Tuning a minibinder against bacterial pyrimidine/purine nucleoside phosphorylase

The surface this binder covers on bacterial pyrimidine/purine nucleoside phosphorylase is a stretch of beta strands, rich in hydrophobic side chains and dotted with serines and glycines, together with nearby loops and the N-terminus. The binder is an 86-residue miniprotein that lays two helices across it. All structures and binding outcomes here are computed predictions, and none comes from an assay.

Target sequence: MIAVNQYFEGKVKSMSFENSQGQVTSGVMDVGEYTFSTTKNELMQVICGELSVKLAGQDSYSSYPSGTEFTVAANAEFEVSVKQQTAYLCFYR

Starting binder: SSSSAEIAAQLEQVKEGKELVKVLRRLLEREKRRREASGGSGSGKELDEEAERILKTFDEILDQAEEKLNAEEAAARAAAAAASSS

Co-folded model of the target and the binder:
């Protein structure tokens, strides 16, 4: 059964399926500030909008506009600041 | 076998999923137009194509789930009608 996952009082919504290379998620983040944690390596791709991201061990945020991507190590936390509705893909590896 | 309440809840989840796909597709189309307008042909195009494939996969999964749930609902309704006719 497919379901929409909701986080942060509905400000982040996503859906997932699995293929031969692992889980694939697509979703939308509304304007806000979020902290996410990981259990697997994640490749995040920004489809529309922009994510400002502070990875573990970094002192500041880096900007990732549409058409860009970034990775997050497994078992890490990262912070995301969103100033406009942003669509993304996430691949778990 | 699912109850009528369980079928209804699952159909609502499918509806929510379809609405999310519509939002994602609208945002993707807006971004494609922005890139074309700014002369950025090729920039981000691979990501757009990958996003389209992923959204198509979600469409297929949601359509199949809806078809299955609608068939289950129709079967339950037919069974109820048959039982009440005797």
């Amino acid at each position: 059964m497919i379901a929409v996952n909701q986080y942060f009082e509905g400000k982040v919504k996503s859906m997932s399926f699995e293929n031969s290379q692992g889980q694939v998620t697509s979703g939308v983040m509304d304007v806000g500030e979020y902290t996410f944690s990981t259990t697997k390596n994640e490749l995040m791709q920004v489809i529309c909008g922009e994510l400002s991201v502070k990875l573990a061990g970094q002192d500041s945020y880096s900007s990732y506009p549409s058409g860009t991507e970034f990775t997050v190590a497994a078992n890490a936390e990262f912070e995301v600041s969103v100033k406009q509705q942003t669509a993304y893909l996430c691949f778990y590896r | 076998s699912s109850s009528s309440a369980e079928i209804a809840a699952q159909l609502e989840q499918v509806k929510e999923g379809k609405e999310l796909v519509k939002v994602l597709r609208r945002l993707l189309e807006r971004e494609k137009r922005r890139r074309e307008a700014s002369g950025g042909s090729g920039s981000g195009k691979e990501l757009d194509e990958e996003a389209e494939r992923i959204l198509k996969t979600f469409d297929e999964i949601l359509d199949q789930a809806e078809e299955k749930l609608n068939a289950e609902e129709a079967a339950a309704r037919a069974a109820a009608a048959a039982a009440s006719s005797s």

In the starting model, binder helix 1 runs from the target's M1 past M15 and V28 to S66. Helix 2 comes back over the target's Q45, I47, L89 and F17 to I2. Each step is made on, and compared with, the best design so far, which I call the reference. Both chains have a position 47 at the interface, so watch which is meant.

1. Should A51→W be adopted, the target is predicted to be held more weakly. A51, on binder helix 2, rests its methyl group against target I47, and with tryptophan there the model finds no reliable placement for the binder. The likely reason is that the helix lies too close to the strand to admit an indole ring. The starting design remains the reference.

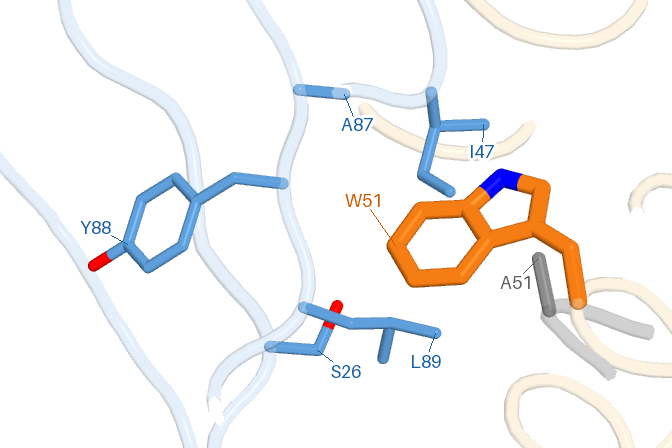
A51→W near target S26, I47, A87, Y88 and L89, with the old side chain gray, the new one orange and target residues blue. The close-ups each come from a single predicted structure, whose polar contacts are dashed; the description keeps to bonds found in a majority of the models.

2. Predicted binding after L47→I: improved, tentatively. The leucine on binder helix 2 lies against target Q45 and G67, and isoleucine keeps both while also reaching T68. The two side chains are the same size and similarly hydrophobic, so the gain probably comes from shape, with the branch nearer the backbone fitting this part of the surface better. This design becomes the reference.

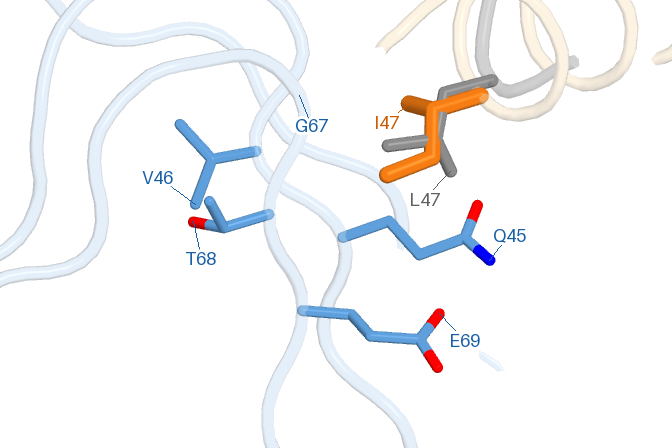
Binder L47→I with target Q45, V46, G67, T68 and E69.

3. With A51→I in place, the modelled binder appears to underperform the reference by a wide margin. Alanine's contact with target I47 gives way to a complex too uncertain to interpret. Isoleucine is much smaller than tryptophan and chemically suits a hydrophobic neighbour, but presumably it still takes up too much room. A51 stays.

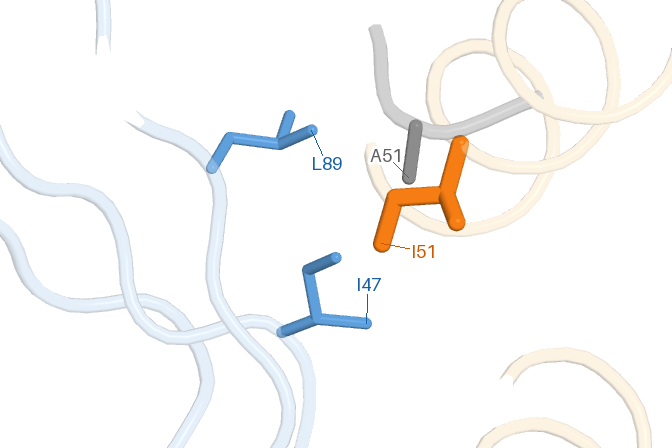
A51→I beside target I47 and L89.

4. What L24→Y does to predicted binding is leave it about as is. L24, on binder helix 1, covers target S26, G27 and V28. Tyrosine does the same, reaches target A87, and hydrogen bonds to S26 and the backbone of Y88. Its neighbours adjust: binder L20 and V23 pick up target V28, for instance, while binder V21, L27 and L28 lose target M15, A87 and I47 respectively. The gains and losses may simply cancel, which is a reason to look beyond the substituted residue. Leucine is retained.

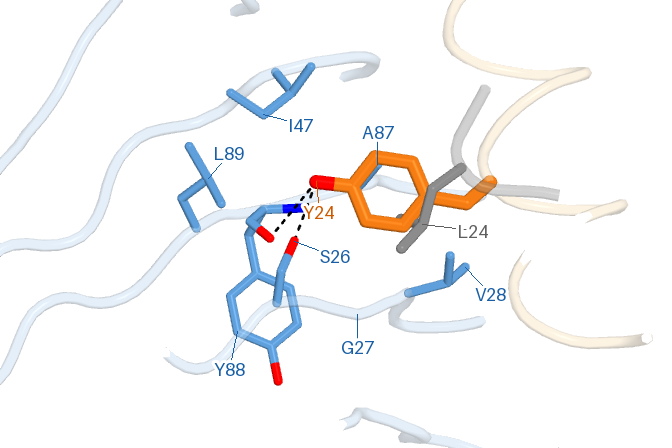
L24→Y with target S26, G27, V28, A87 and Y88 among the surrounding residues.

5. The D59→E change is computed to be roughly neutral for binding. Neither acid makes a lasting contact with the target from this position on binder helix 2. The charge is the same and the extra methylene has no partner, so the substitution has little to act on. It is not kept.

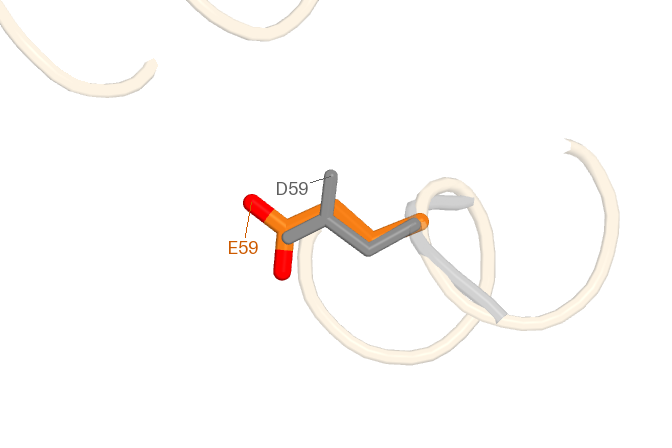
D59→E, with no target residue near enough to be drawn.

6. Next up are A51→Y and L62→P together. Predicted call: greatly reduced binding. In the reference, binder A51 meets target I47 and binder L62 meets target I2, whereas the variant has no dependable bound arrangement. Tyrosine could crowd the interface, and proline, which lacks a backbone NH, could disrupt helix 2. This step cannot divide the blame, and both are dropped.

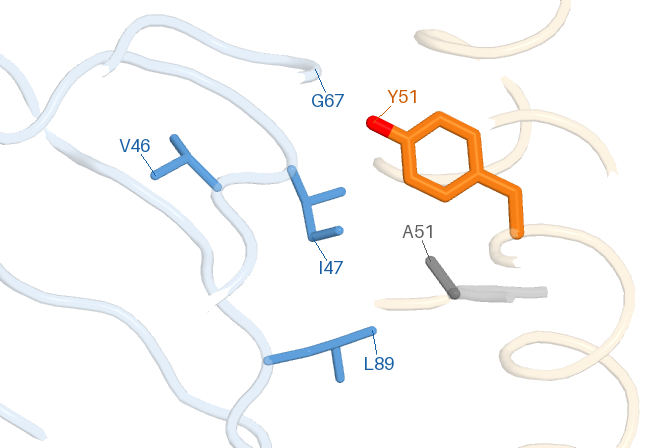
A51→Y with target V46, I47, G67 and L89.

7. Should A51→V be adopted, the target is expected to be held far more weakly. Valine adds just two methyl groups to the side chain facing target I47, yet the binder again cannot be placed with confidence. Taken with tryptophan and isoleucine, this suggests a tight space that tolerates little beyond alanine. The penalty does not simply track size, so branching next to the backbone may add a cost of its own. The reference keeps A51.

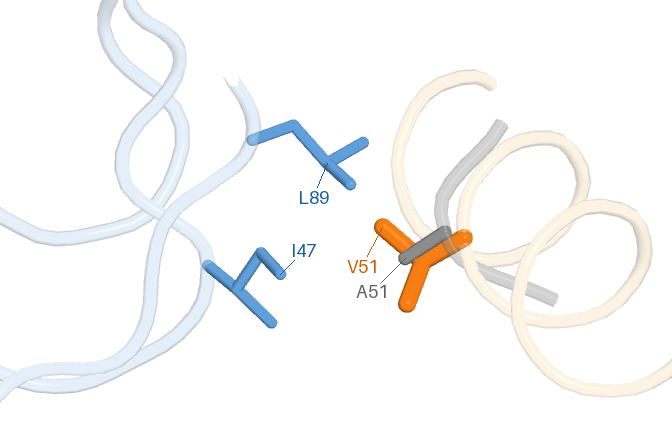
A51→V next to target I47 and L89.

8. Predicted binding after E16→D plus R34→K: about unchanged, tentatively. On binder helix 1, E16 leans on target V4, which the shorter aspartate only grazes. Binder R34 brushes target S66, and lysine finds no regular partner. The binder also shifts, bringing its I7 to target Q85 and its L11 to target K13, while losing contacts that include the hydrogen bond from its Q13 to the backbone of target V4. The new arrangement seems an even trade, and neither substitution is carried forward.

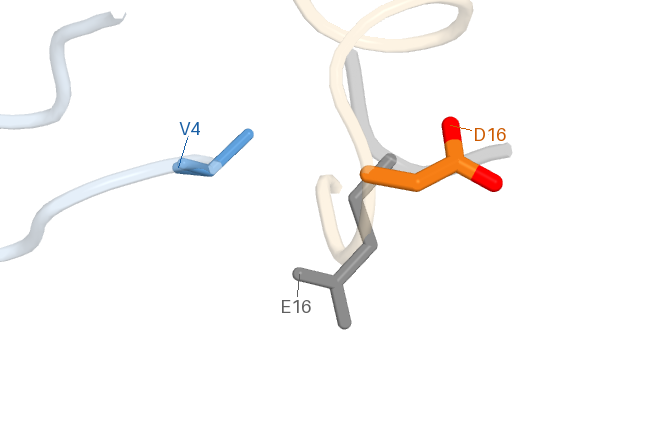
E16→D beside target V4.

9. With E50→T in place, the binder appears in the prediction to outbind the reference. E50, on binder helix 2, lies against target L89 and F91 in the reference, while threonine only skims these and Q45. The contacts alone do not explain the gain. One possibility is that a carboxylate is costly to hold beside hydrophobic side chains, where it loses some of its water, and a small neutral residue avoids that cost. T50 joins binder I47 in the new reference.

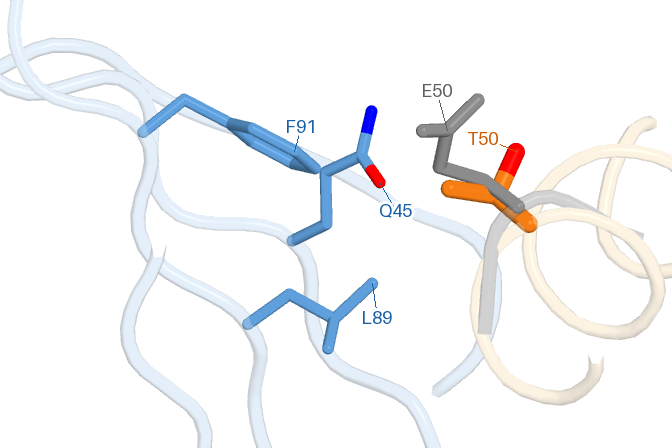
E50→T with target Q45, L89 and F91.

10. What F58→L does to modelled binding is weaken it. The ring of F58, on binder helix 2, spreads over target I2, M15, S16 and F17. Leucine holds on to M15 and F17 only, and binder E16 also slips off target V4. Hydrophobic character alone is apparently not enough here, since this patch seems to need the breadth of the ring. F58 stays.

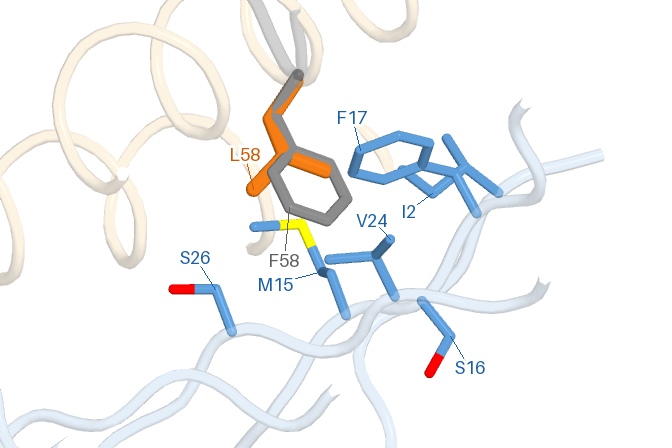
F58→L with target I2, M15, S16, F17, V24 and S26.

11. The L20→S change is predicted to hurt binding badly. L20, on binder helix 1, lies along the target strand at K13, S14 and M15, but serine reaches only M15. Binder Q13 and E16 also lose their hold on target V4, though binder F58 gains target S26. A small polar side chain probably leaves a gap where leucine buried nonpolar surface, loosening this stretch of the helix. The substitution is discarded.

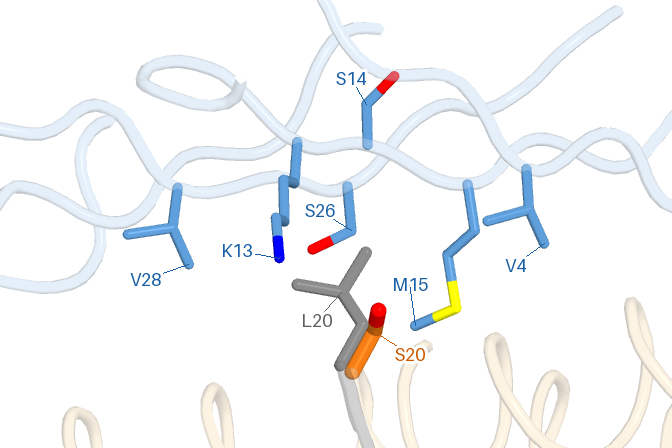
L20→S with target V4, K13, S14, M15, S26 and V28.

12. Now take R30→M with D48→V. Predicted call: little or no effect on binding. Binder R30, on helix 1, has only a glancing contact with target C48, as does binder D48, on helix 2, with target I47. Neither replacement settles against the target. Binder E31 stops packing against target S66, and binder S43 loses a hydrogen bond to the backbone of target G67, at no evident net cost. Extra hydrophobicity seems to buy nothing where it does not engage the surface, and the reference stands.

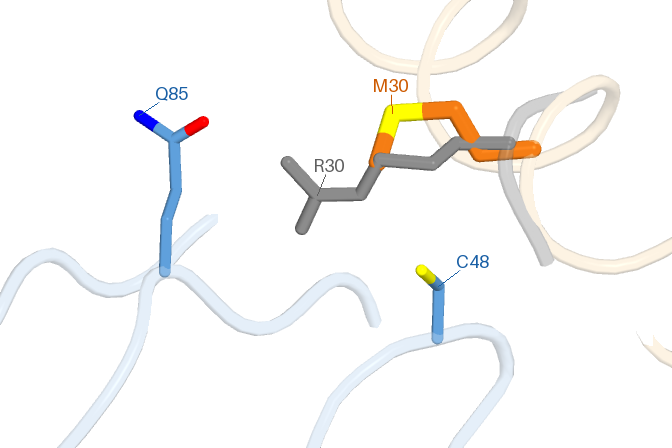
R30→M near target C48 and Q85.

13. Should I54→V and L55→F be adopted, the target is predicted to be held more tightly. Both sit on binder helix 2. Valine keeps the isoleucine's contacts with target V24 and L89 but gives up F17. Binder L55 hardly reaches target S26, whereas phenylalanine settles against target I47. Binder T50 now meets target F91 as well, while the bond from binder S43 to target G67 is lost. Trimming one side chain and enlarging its neighbour may fit the helix more closely to the strands, but neither is tested alone. Both enter the reference.

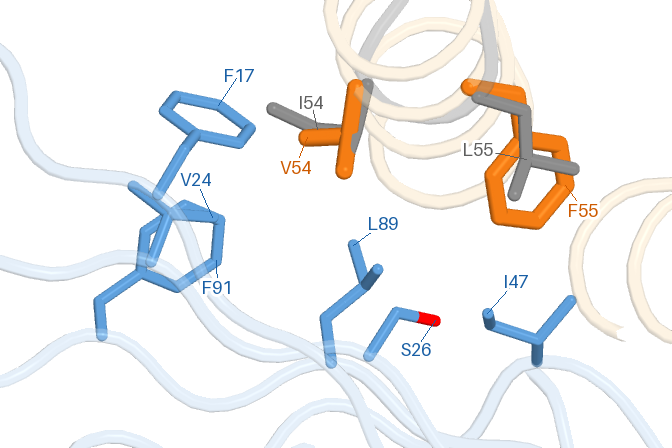
I54→V and L55→F with target F17, V24, S26, I47, L89 and F91.

14. Computed binding after E16→D plus E66→D: sharply reduced, tentatively. Binder D16 scarcely reaches target V4, where glutamate made steady contact, and position 66 on helix 2 has no stable partner before or after. The binder moves so that the backbone of its L11 and E12 hydrogen bonds to target K13, while its Q10 leaves target M1 and its I47 leaves target Q45 and G67. Position 16 is the likelier cause because it touches the target, though a paired change cannot establish that. Neither is kept.

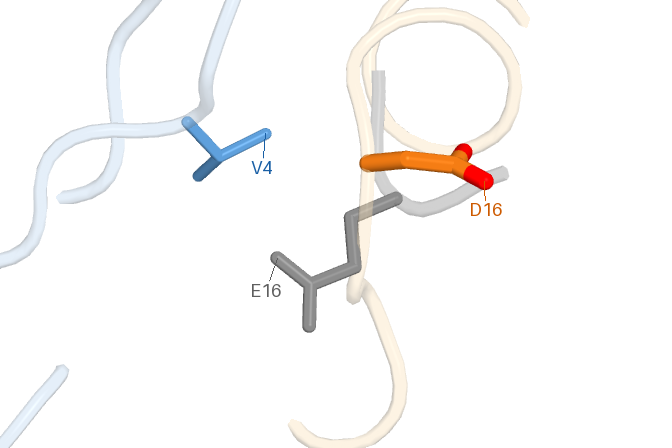
E16→D and the target's V4.

15. With E52→D in place, the binder appears to match the reference in predicted binding. This helix 2 position makes no persistent contact with the target as either acid. Binder L28 comes away from target I47, apparently without much consequence. E52 is retained.

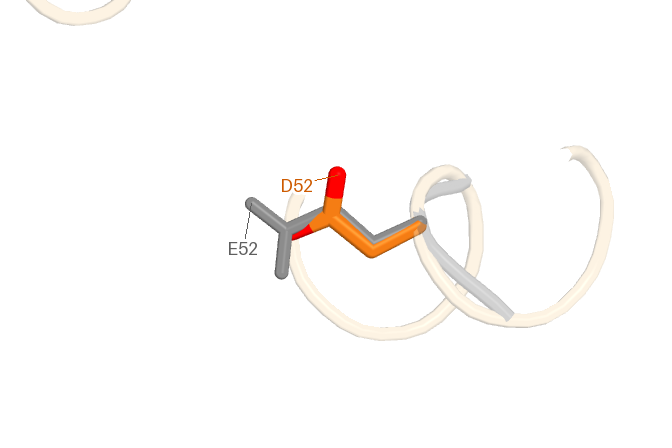
E52→D, with no target residue within drawing distance.

16. What E16→D and E46→R together do to predicted binding is weaken it severely. Binder position 46, on helix 2, has no steady contact with the target in either charge state, while aspartate at 16 again all but loses target V4. The binder slides, with its I7 finding target Q85 and its L11 finding K13. Meanwhile binder Q10, L24 and I47 lose target M1, S26 and Q45 respectively. The resemblance to step 14 points toward the shared substitution, and the reference is unchanged.

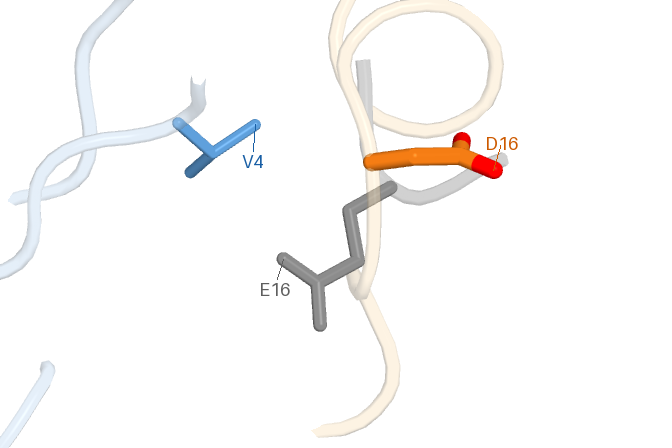
E16→D shown with target V4.

17. The E66→D change, made alone, is about neutral for modelled binding. Neither side chain at this helix 2 position engages the target consistently. Binder Q10 loses target M1 and binder L20 loses target V4, with no clear penalty. By itself, then, this substitution does not account for the drop in step 14. It is not carried forward.

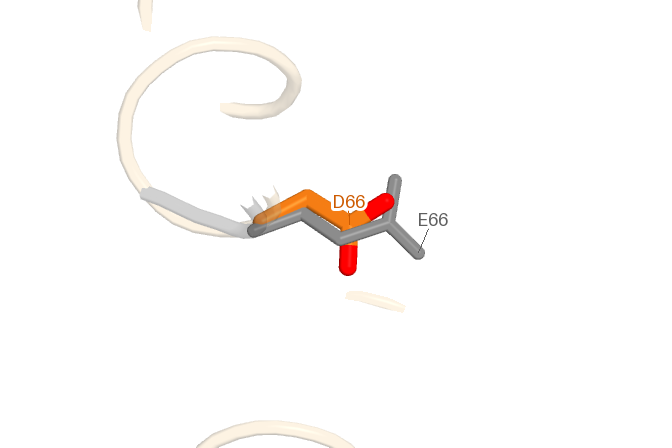
E66→D, with no target residue close enough to show.

18. Now consider E16→D by itself. Predicted call: much weaker binding. Shortening the side chain by one methylene leaves it almost out of reach of target V4. The binder shifts its L11 and E12 toward target K13, and its Q10, L24 and I47 again lose target M1, S26 and Q45. Since the charge is the same, glutamate's length probably helps hold the binder in register. The cost depends on context, though: step 8 also shifts the binder yet comes out even, with R34→K present and without T50, V54 and F55. Which difference matters is unresolved. E16 stays.

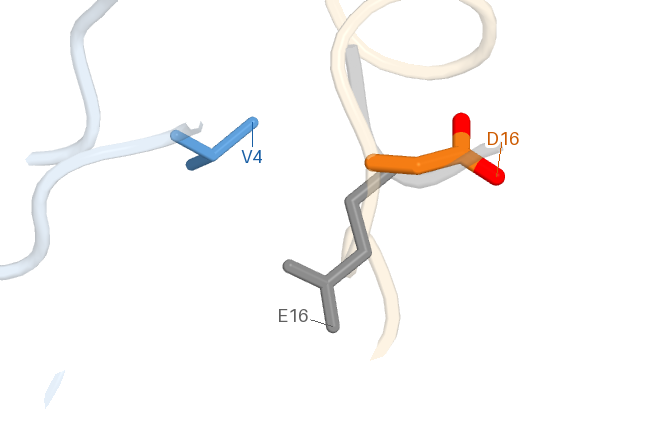
A close view of E16→D with target V4.

The best design overall is the one from step 13, which carries L47→I, E50→T, I54→V and L55→F, all on helix 2. It is predicted to bind far better than the starting design, and its interface is modelled with confidence.

Final binder: SSSSAEIAAQLEQVKEGKELVKVLRRLLEREKRRREASGGSGSGKEIDETAERVFKTFDEILDQAEEKLNAEEAAARAAAAAASSS

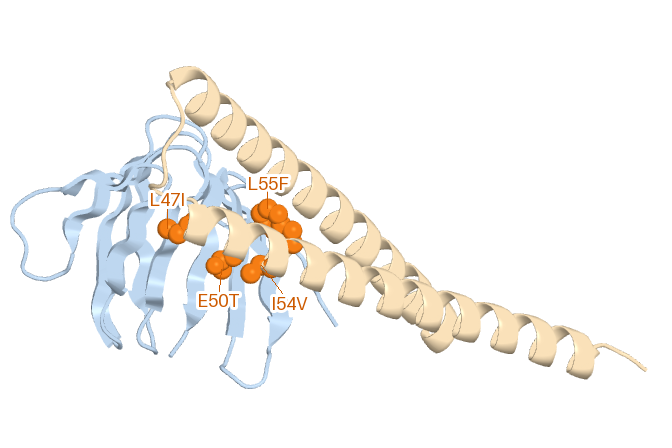
The whole final complex, with the target pale blue, the binder pale orange and the side chains that differ from the start as orange spheres.

Against this target, the predictions favor two helices with closely fitted hydrophobic faces. On binder helix 1, that means leucine at 20 over target K13 to M15, and the reach of glutamate at 16 toward target V4. Binder position 24 accepts leucine or tyrosine over target S26 to V28. Binder L27, L28 and E31 also sit in the interface, the last hydrogen bonding to target S66, but are not varied here.

On binder helix 2, the predictions favor isoleucine at 47 against target Q45, G67 and T68, and threonine over glutamate at 50 beside target L89 and F91. They prefer a small alanine at 51 facing target I47, the pairing of valine at 54 with phenylalanine at 55, and a broad aromatic ring at 58 across target I2, M15 and F17. They argue against enlarging binder position 51, making 20 small and polar, trading the ring at 58 for leucine, or shortening 16 in the final design. Swapping one acid for the other at binder positions 52, 59 and 66, which make no steady contact, is expected to do little.